# Side-chain substitutions in a nanobody designed against RimM

The target was ribosome maturation factor RimM from Bacteroidales: MIREEEVIYIGRITRYRGIIGEVELQFTNDAFDRGEAEYLVLKRDGILVPYFWEEYRFKNDSTVILKLVDIDTEAAAKRLVGAEVFYPAAAISEEDADTLPSLKALVGFEVSDQQDSSLGRITDVDDSSVNILLSLSSGHLIPYHDDFLLHYDLQKKILQLNLPEGILDLI

The starting binder was a nanobody (VHH): QLQLVESGGGLVQAGGSMRLSCAASGSGNVVLDGWHRQAPGKQRELVAAIGDGVTRYDDSVKGRFTISRDNTKNTVYLQMNSLKVEDTAVYYCARLTRDGSKFNVYWGQGTQVTVSS

Predicted complex (target, then binder):
Amino acid sequence: MIREEEVIYIGRITRYRGIIGEVELQFTNDAFDRGEAEYLVLKRDGILVPYFWEEYRFKNDSTVILKLVDIDTEAAAKRLVGAEVFYPAAAISEEDADTLPSLKALVGFEVSDQQDSSLGRITDVDDSSVNILLSLSSGHLIPYHDDFLLHYDLQKKILQLNLPEGILDLI
Amino acid sequence: QLQLVESGGGLVQAGGSMRLSCAASGSGNVVLDGWHRQAPGKQRELVAAIGDGVTRYDDSVKGRFTISRDNTKNTVYLQMNSLKVEDTAVYYCARLTRDGSKFNVYWGQGTQVTVSS
């Protein structure tokens, strides 16, 4: 049984397409294009169900056209419309650790510094300006920059940052 | 080189109000401004911080203190109302700036705030 903590949300099936069982996935997270797993997880009647893909192609920068294994008819594809779609968190390569999927997806992650000391849990991400700020459960604000990133783990929901000298004194 | 100069400190009776100012001389891409305080025998602690679109306060000052910024004067303020004896401390302003991927922290020299009963 697949549990909700084992997957990350990536989007929703918005329409069926053609007569051979293709569907359109409108995605907000492109982890499926970067990860090692060849299946998606759809929420059907409150249950997380794996569906293997045969192929996919991008329609645009937020939509893919999917062909799923054993979904071979218009009627089968139509039954999937409206389903929330997820990707297995364990299938995301460690080689992608220096490229985060989305900064807002970091809400809920535990942050540590280069000494592995906990700084707290991210409660909000302000990316409305060029200066990205993380709000922590401790009540502090810390800056984010890609050059700080040491490690992240989507499954464990952890983020480790190498913060420049002096910034810890502001916390 | 950026310099920060605090002003506005002094003696005030409990229940009173006071406004601290932090004038910055110099330029840079400002990421955060903040006020910290250090009471005798204690470690320095954050009082309030302000960035673009966000402010944060220590729980002990919420509802009493307000941080603000005047970009035209390059000045950061701390309005302190309903002052208590435990607010007695040296207050420091701090600024985090950014130059590309390089971040720099600057501190003022501090201003004494004394709250008498």
């Amino acid at each position: 049984m697949i549990r909700e903590e084992e997957v990350i949300y990536i989007g929703r099936i918005t329409r069926y397409r053609g007569i051979i069982g293709e569907v359109e996935l409108q995605f907000t997270n492109d982890a499926f294009d970067r990860g090692e797993a060849e299946y998606l997880v759809l929420k059907r009647d409150g249950i997380l169900v794996p569906y293997f893909w045969e192929e996919y192609r991008f329609k645009n920068d937020s939509t893919v056209i999917l062909k799923l294994v054993d979904i071979d008819t218009e009627a089968a594809a139509k039954r999937l419309v409206g389903a929330e779609v997820f990707y297995p968190a364990a299938a995301i390569s460690e080689e992608d650790a220096d490229t985060l999927p989305s900064l807002k997806a970091l809400v809920g992650f535990e942050v540590s510094d280069q000494q592995d000391s906990s700084l707290g849990r991210i409660t909000d991400v302000d990316d409305s300006s060029v200066n990205i700020l993380l709000s922590l459960s401790s009540g502090h604000l810390i800056p984010y920059h890609d050059d700080f990133l040491l490690h992240y783990d989507l499954q464990k929901k952890i983020l480790q940052l190498n913060l420049p000298e002096g910034i810890l004194d502001l916390i | 080189q950026l310099q920060l100069v605090e002003s506005g400190g002094g003696l005030v009776q409990a229940g009173g109000s006071m406004r601290l100012s932090c004038a910055a001389s110099g330029s840079g891409n400002v990421v955060l401004d903040g006020w910290h305080r250090q009471a005798p025998g204690k470690q320095r602690e954050l009082v309030a911080a302000i960035g673009d679109g966000v402010t944060r306060y220590d729980d002990s000052v919420k509802g009493r203190f307000t941080i603000s910024r005047d970009n035209t004067k390059n000045t950061v303020y701390l309005q302190m109302n309903s002052l208590k004896v435990e607010d007695t401390a040296v207050y420091y302003c701090a600024r985090l700036t950014r130059d590309g991927s390089k971040f720099n922290v600057y501190w003022g020299q501090g201003t004494q705030v004394t709250v008498s009963s």

The site on RimM comprised a loop bearing Ser129 and Asn131, a strand surface around Leu133, Leu141 and Pro143, and a largely hydrophobic helical patch including Phe148, Ile167 and Leu170. The binder's CDR1 and CDR2 met the loop and strands, while CDR3 reached over the helical patch. Numbering is sequential along each chain, not by an antibody scheme; residues numbered above 117 here are the target's, and the rest are the binder's.

All structures and binding effects described were computed, and only experiment could confirm them. Each variant was compared with its parent, the best design up to that point.

1. Binder leucine 96 was changed to tryptophan and glycine 100 to alanine, both in CDR3. Leu96 had rested against target Pro143, Ile167 and Leu170, while Gly100 had grazed His145. Once both substitutions were in the sequence, predicted affinity was far lower, and the parent was kept. No reliable binding geometry emerged. Crowding by the large indole ring was plausible, but this pair could not separate the two effects.

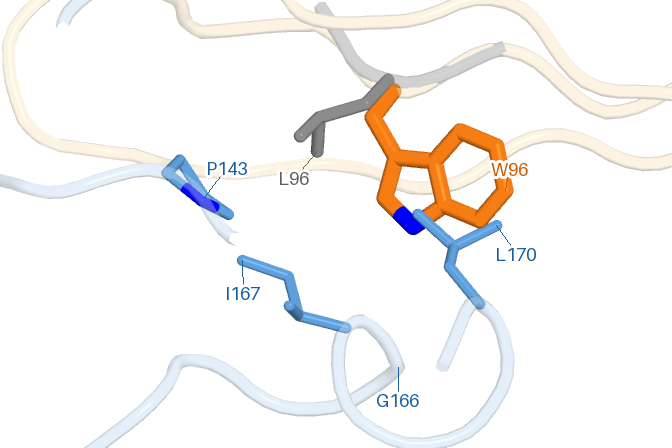
Leucine 96 to tryptophan is overlaid on the parent's pose, with the old side chain gray, the new one orange, and target Pro143, Ile167 and Leu170 blue. Here and below, any dashes link polar atoms that lie close in one sampled model; a bond that most other predictions lack is treated as absent in the text.

2. Valine 31 to leucine lengthened a CDR1 side chain that had lain against target Asn131. Computed affinity for the target was greatly reduced, and the substitution was dropped. The binder could not be placed with confidence. Since both residues are hydrophobic, length or branching was the likely difficulty.

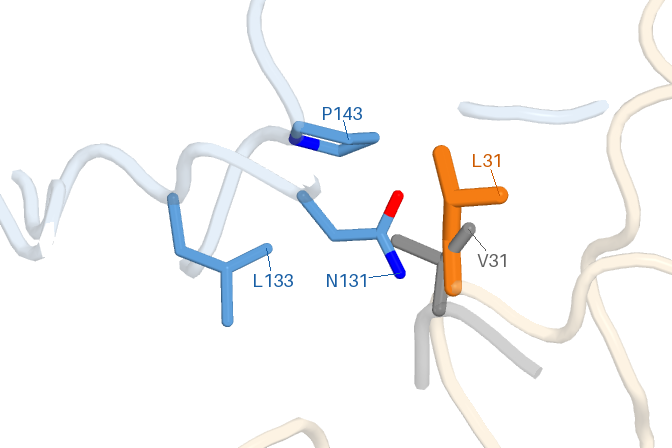
Valine 31 to leucine is shown with target Asn131, Leu133 and Pro143.

3. Asparagine 29 to aspartate in CDR1 was paired with valine 54 to leucine in CDR2. Asn29 had hydrogen-bonded to target Asn131, and Val54 had touched Leu141. The pair hardly moved predicted binding, so the parent stayed. Asp29 preserved the hydrogen bond, and Leu54 additionally reached target Asp126 and Leu133. Binder Leu46 gained contact with Ile171, while Trp107 lost Leu170. Both substitutions seemed tolerated, but the wider contact brought no net benefit.

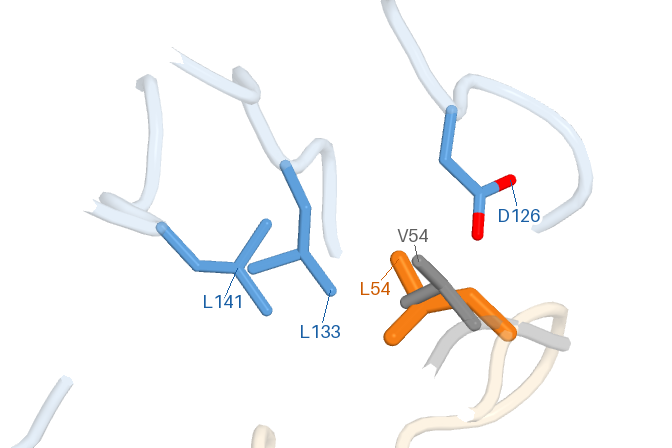
Valine 54 to leucine is shown with target Asp126, Leu133 and Leu141.

4. Leucine 96 to tryptophan was made alone, at the CDR3 contact with target Pro143, Ile167 and Leu170. With it in place, the modelled binder fell far short of the parent, which was retained. Again there was no dependable pose. Tryptophan thus did the damage without Ala100, suggesting that this hydrophobic space accommodated leucine but not a rigid double ring.

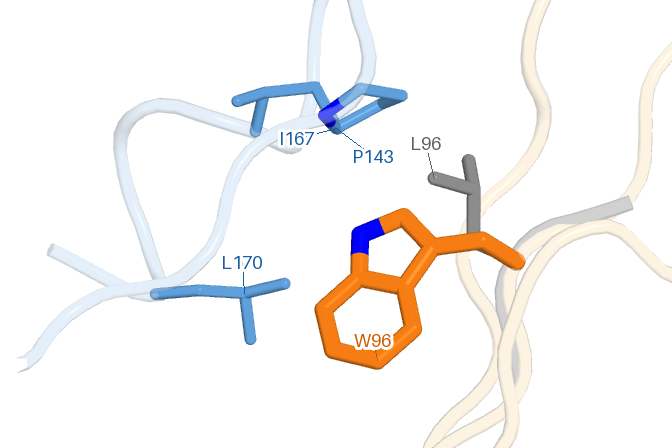
Leucine 96 to tryptophan is shown with target Pro143, Ile167 and Leu170.

5. Valine 31 to glutamine put a polar amide where valine had leaned on target Asn131. For this variant, predicted affinity declined, and valine was kept. Gln31 both touched and hydrogen-bonded to Asn131, and binder Asp52 gained a bond to it too. However, binder Asn29 and Arg98 lost their bonds to Asn131, and Arg98 also released the Val130 backbone. As with leucine, a longer side chain probably fitted poorly, though here new bonds may have partly compensated.

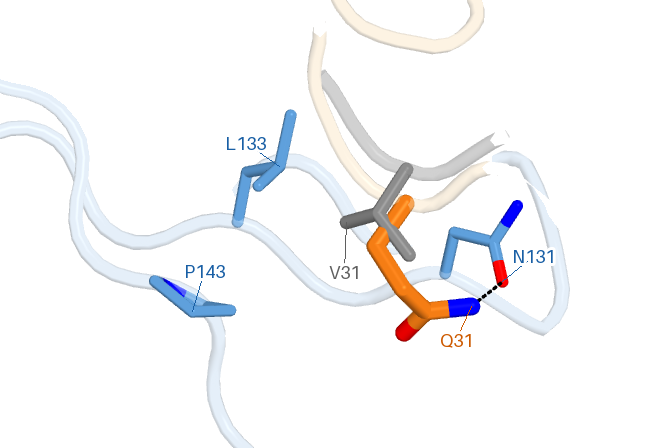
Valine 31 to glutamine is shown with target Asn131, Leu133 and Pro143.

6. Glycine 51 to valine in CDR2 accompanied valine 105 to tryptophan in CDR3. Gly51 had only brushed target Leu133, whereas Val105 had sat against Gly166, Ile167 and Leu170. When both were made, expected binding went down sharply, and neither was carried forward. No trustworthy complex was obtained. Either added bulk or the loss of glycine's backbone freedom could have been responsible.

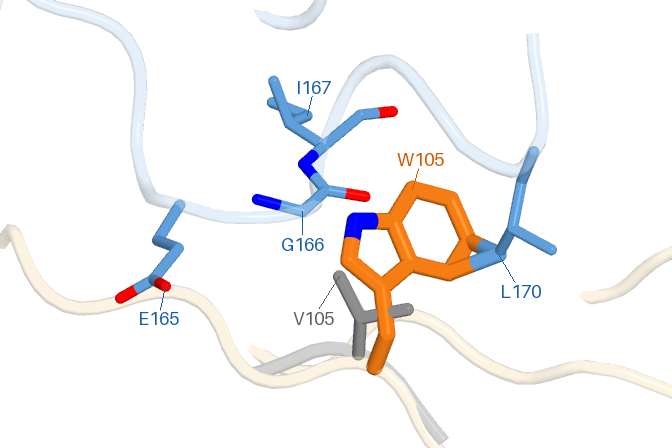
Valine 105 to tryptophan is shown with target Gly166, Ile167 and Leu170.

7. Valine 54 to lysine and arginine 56 to serine were combined in CDR2. Both original residues had touched target Leu141; Arg56 had also contacted Gly139 and hydrogen-bonded to Ser135. Once these were in the sequence, predicted affinity was higher, and the variant became the parent. Lys54 formed a salt bridge with target Asp124 and lay against Asp126, while Ser56 bonded to the Gly139 backbone. Both kept contact with Leu141, although binder Phe103 lost Pro164. Moving the positive charge toward the acidic residues may have helped, as may the backbone bond, but neither was isolated.

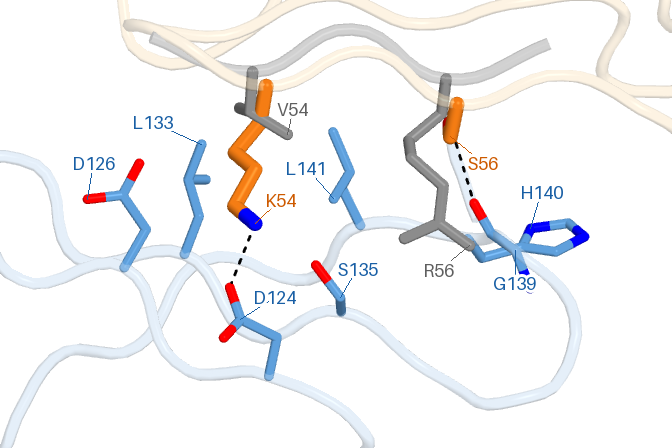
Valine 54 to lysine and arginine 56 to serine are shown with target Asp124, Asp126, Ser135, Gly139 and Leu141.

8. Valine 31 to arginine in CDR1 came with aspartate 52 to histidine in CDR2. Val31 had contacted target Asn131, and Asp52 had hydrogen-bonded to Ser129. Computed affinity afterward was much reduced, and the parent stood. The model gave no credible arrangement to inspect. Larger residues may have crowded the target loop, consistent with the earlier results at position 31.

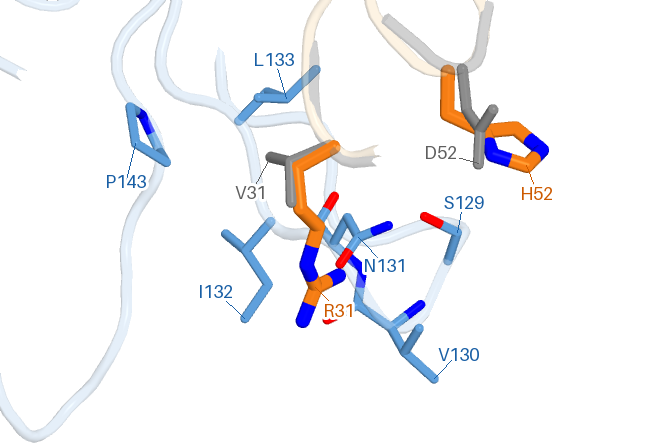
Valine 31 to arginine and aspartate 52 to histidine are overlaid on the parent's pose, with target Ser129, Val130, Asn131 and Leu133.

9. Alanine 94 to lysine altered the base of CDR3, where alanine had made only glancing contact with target Leu170. The substitution severely impaired predicted binding and was discarded. The binder's placement became uncertain. A long, charged side chain probably lacked room beside the hydrophobic patch, or disturbed the footing of CDR3.

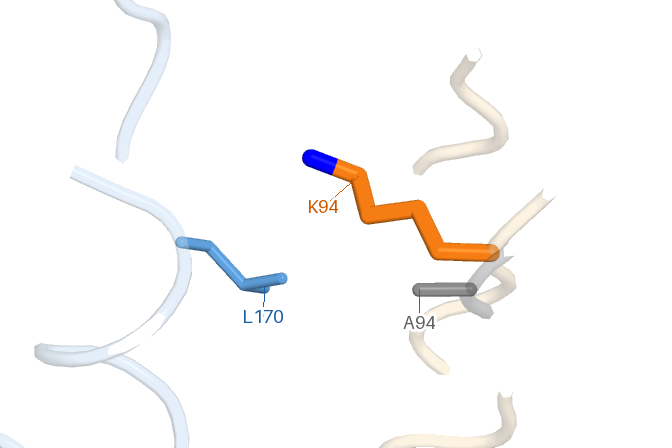
Alanine 94 to lysine is shown with target Leu170.

10. Lysine 54 to proline replaced the CDR2 residue that had formed a salt bridge with target Asp124 and touched Asp126 and Leu141. With proline in place, the binder was predicted to outbind the parent, and it took over that role. Pro54 lay against Asp126, Leu133 and Leu141, and binder Asp52 gained packing against Ser129. The salt bridge was evidently dispensable. Leucine had reached the same target residues without benefit in variant 3, so proline's compact ring or backbone restraint may have made the difference.

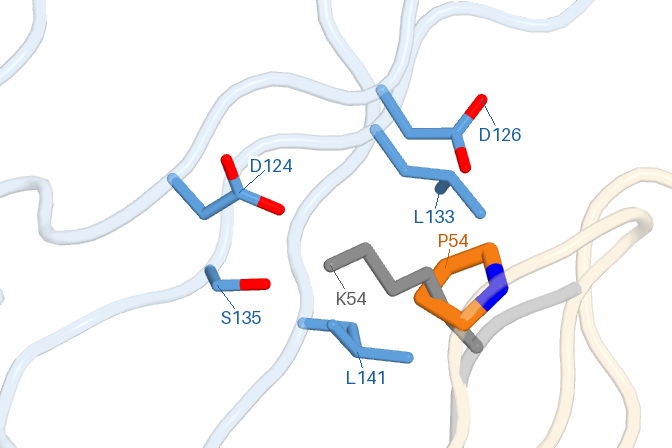
Lysine 54 to proline is shown with target Asp124, Asp126, Leu133 and Leu141.

11. Phenylalanine 103 to leucine removed a CDR3 ring that had nestled against target His145, Phe148 and Ile167. For this variant, modelled affinity declined, and phenylalanine stayed. Leu103 kept Phe148 but exchanged the others for Pro143 and Pro164, while binder Val105 lost Gly166 and Ile167. New contacts from binder Leu32 to Ile171 and Ser101 to Asp147 did not compensate. The aromatic ring probably helped seat CDR3 on the helical patch.

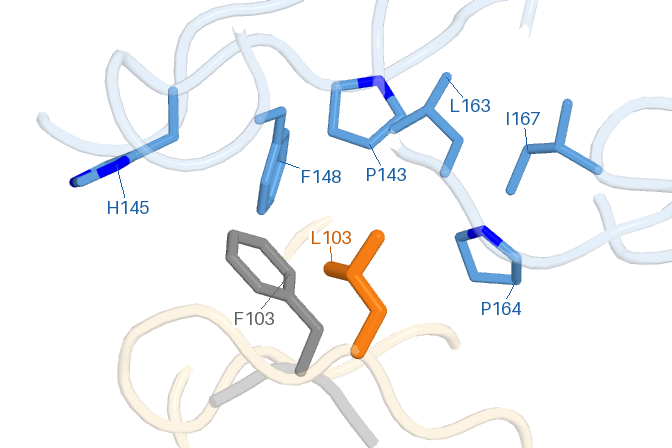
Phenylalanine 103 to leucine is shown with target Pro143, His145, Phe148, Pro164 and Ile167.

12. Aspartate 52 to serine in CDR2 was joined by arginine 98 to serine in CDR3. Asp52 had touched and hydrogen-bonded to target Ser129, and Arg98 had bonded to the Val130 backbone. When both were made, predicted binding went down, and the parent was kept. Ser52 merely skimmed Asp126, Ser129 and Leu133, and Ser98 found no consistent partner. The serines were presumably too short to keep those bonds, though the pair did not reveal which loss mattered.

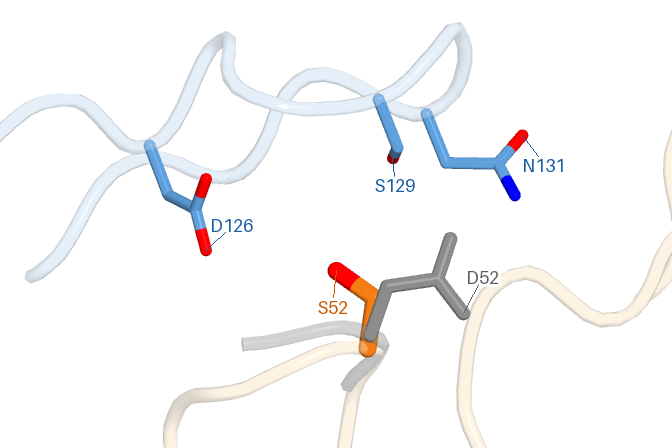
Aspartate 52 to serine is shown with target Asp126, Ser129 and Asn131.

13. Serine 101 to lysine and valine 105 to glutamine were combined in CDR3. Ser101 had hydrogen-bonded to target Asp147, and Val105 had covered Gly166, Ile167 and Leu170. Once both were present, expected affinity was far lower, and neither was retained. Lys101 formed a salt bridge with Asp147, but Gln105 lost Ile167, and binder Phe103 traded His145 for Pro143. A polar amide on a hydrophobic surface was a plausible cost, although the lysine could also have contributed.

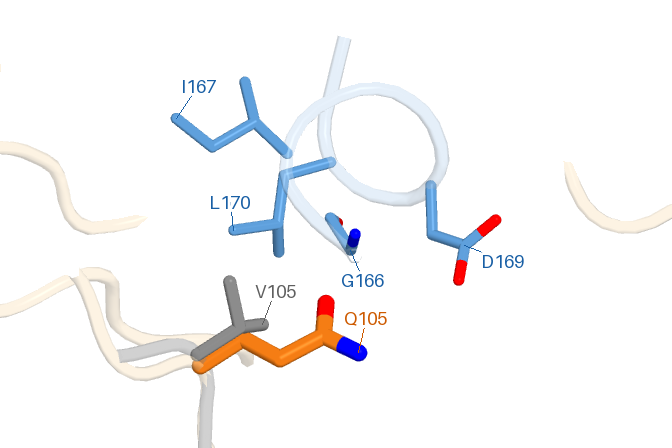
Valine 105 to glutamine is shown with target Gly166, Ile167, Asp169 and Leu170.

14. Serine 56 to tyrosine enlarged a CDR2 residue that had bonded to the backbone of target Gly139 and touched Leu141. Predicted affinity for the target improved, making this variant the parent. Tyr56 lay against Gly139 and His140 and hydrogen-bonded to the latter, while binder Leu46 switched from His140 to Ile171. Tyrosine likely suited this strand by offering a flat surface together with a polar tip.

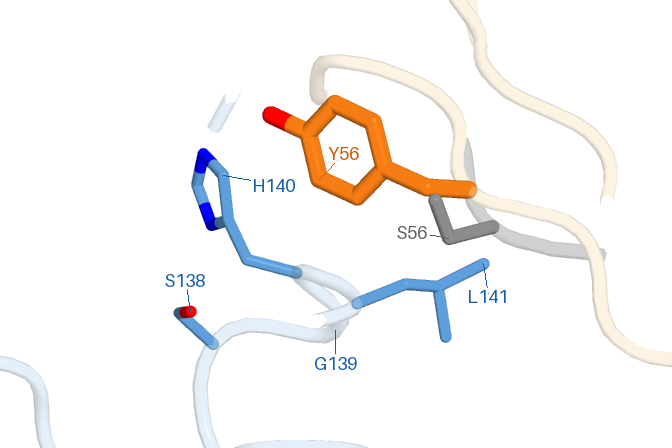
Serine 56 to tyrosine is shown with target Gly139, His140 and Leu141.

15. Arginine 98 to serine was made alone, replacing the CDR3 partner of the target's Val130 backbone. It left computed binding about where it was, and the parent remained. Ser98 scarcely reached Asn131, but binder Asp52 gained a hydrogen bond to Asn131, and framework His36 gained one to the Asp169 backbone, perhaps offsetting the loss. This pointed to position 52 as the liability in variant 12, although the parents differed at position 56.

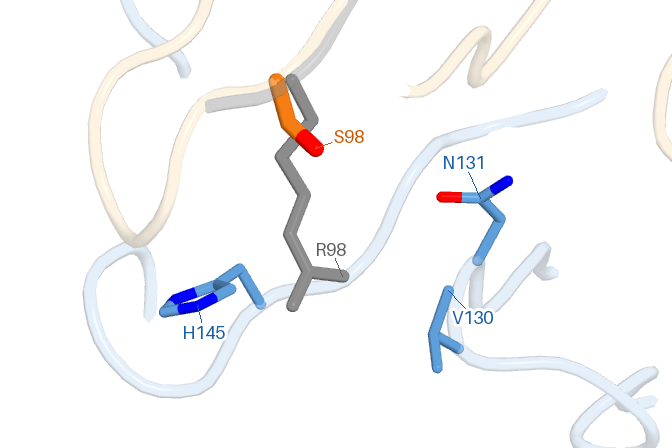
Arginine 98 to serine is shown with target Val130, Asn131 and His145.

The best design was variant 14: QLQLVESGGGLVQAGGSMRLSCAASGSGNVVLDGWHRQAPGKQRELVAAIGDGPTYYDDSVKGRFTISRDNTKNTVYLQMNSLKVEDTAVYYCARLTRDGSKFNVYWGQGTQVTVSS

It differed from the start by valine 54 to proline and arginine 56 to tyrosine. Its predicted binding was far better, and its interface was modelled with confidence.

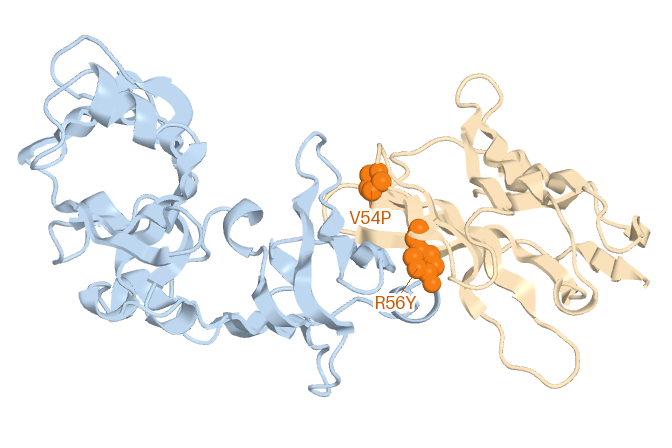
The final complex is shown with the target pale blue, the binder pale orange, and side chains that differ from the start as orange spheres.

Overall, the predictions favored closely fitted hydrophobic side chains over the target's helical patch: binder Leu96, aromatic Phe103 and compact Val105, flanked by framework His36, Leu46 and Trp107, with Ser101 bonding to target Asp147. On the strands they favored binder Pro54, alongside Leu32, against Leu133 and Leu141, and Tyr56 against Gly139 and His140. At the target loop they favored a small Val31 amid hydrogen bonds from Asn29, the Val30 backbone and Asp52, whereas Arg98 was replaceable. They disfavored longer residues at 31, lysine at 94, tryptophan at 96 and leucine at 103. Less certainly, because the evidence came from paired substitutions, they also disfavored replacing Asp52 or putting a bulky or polar residue at 105.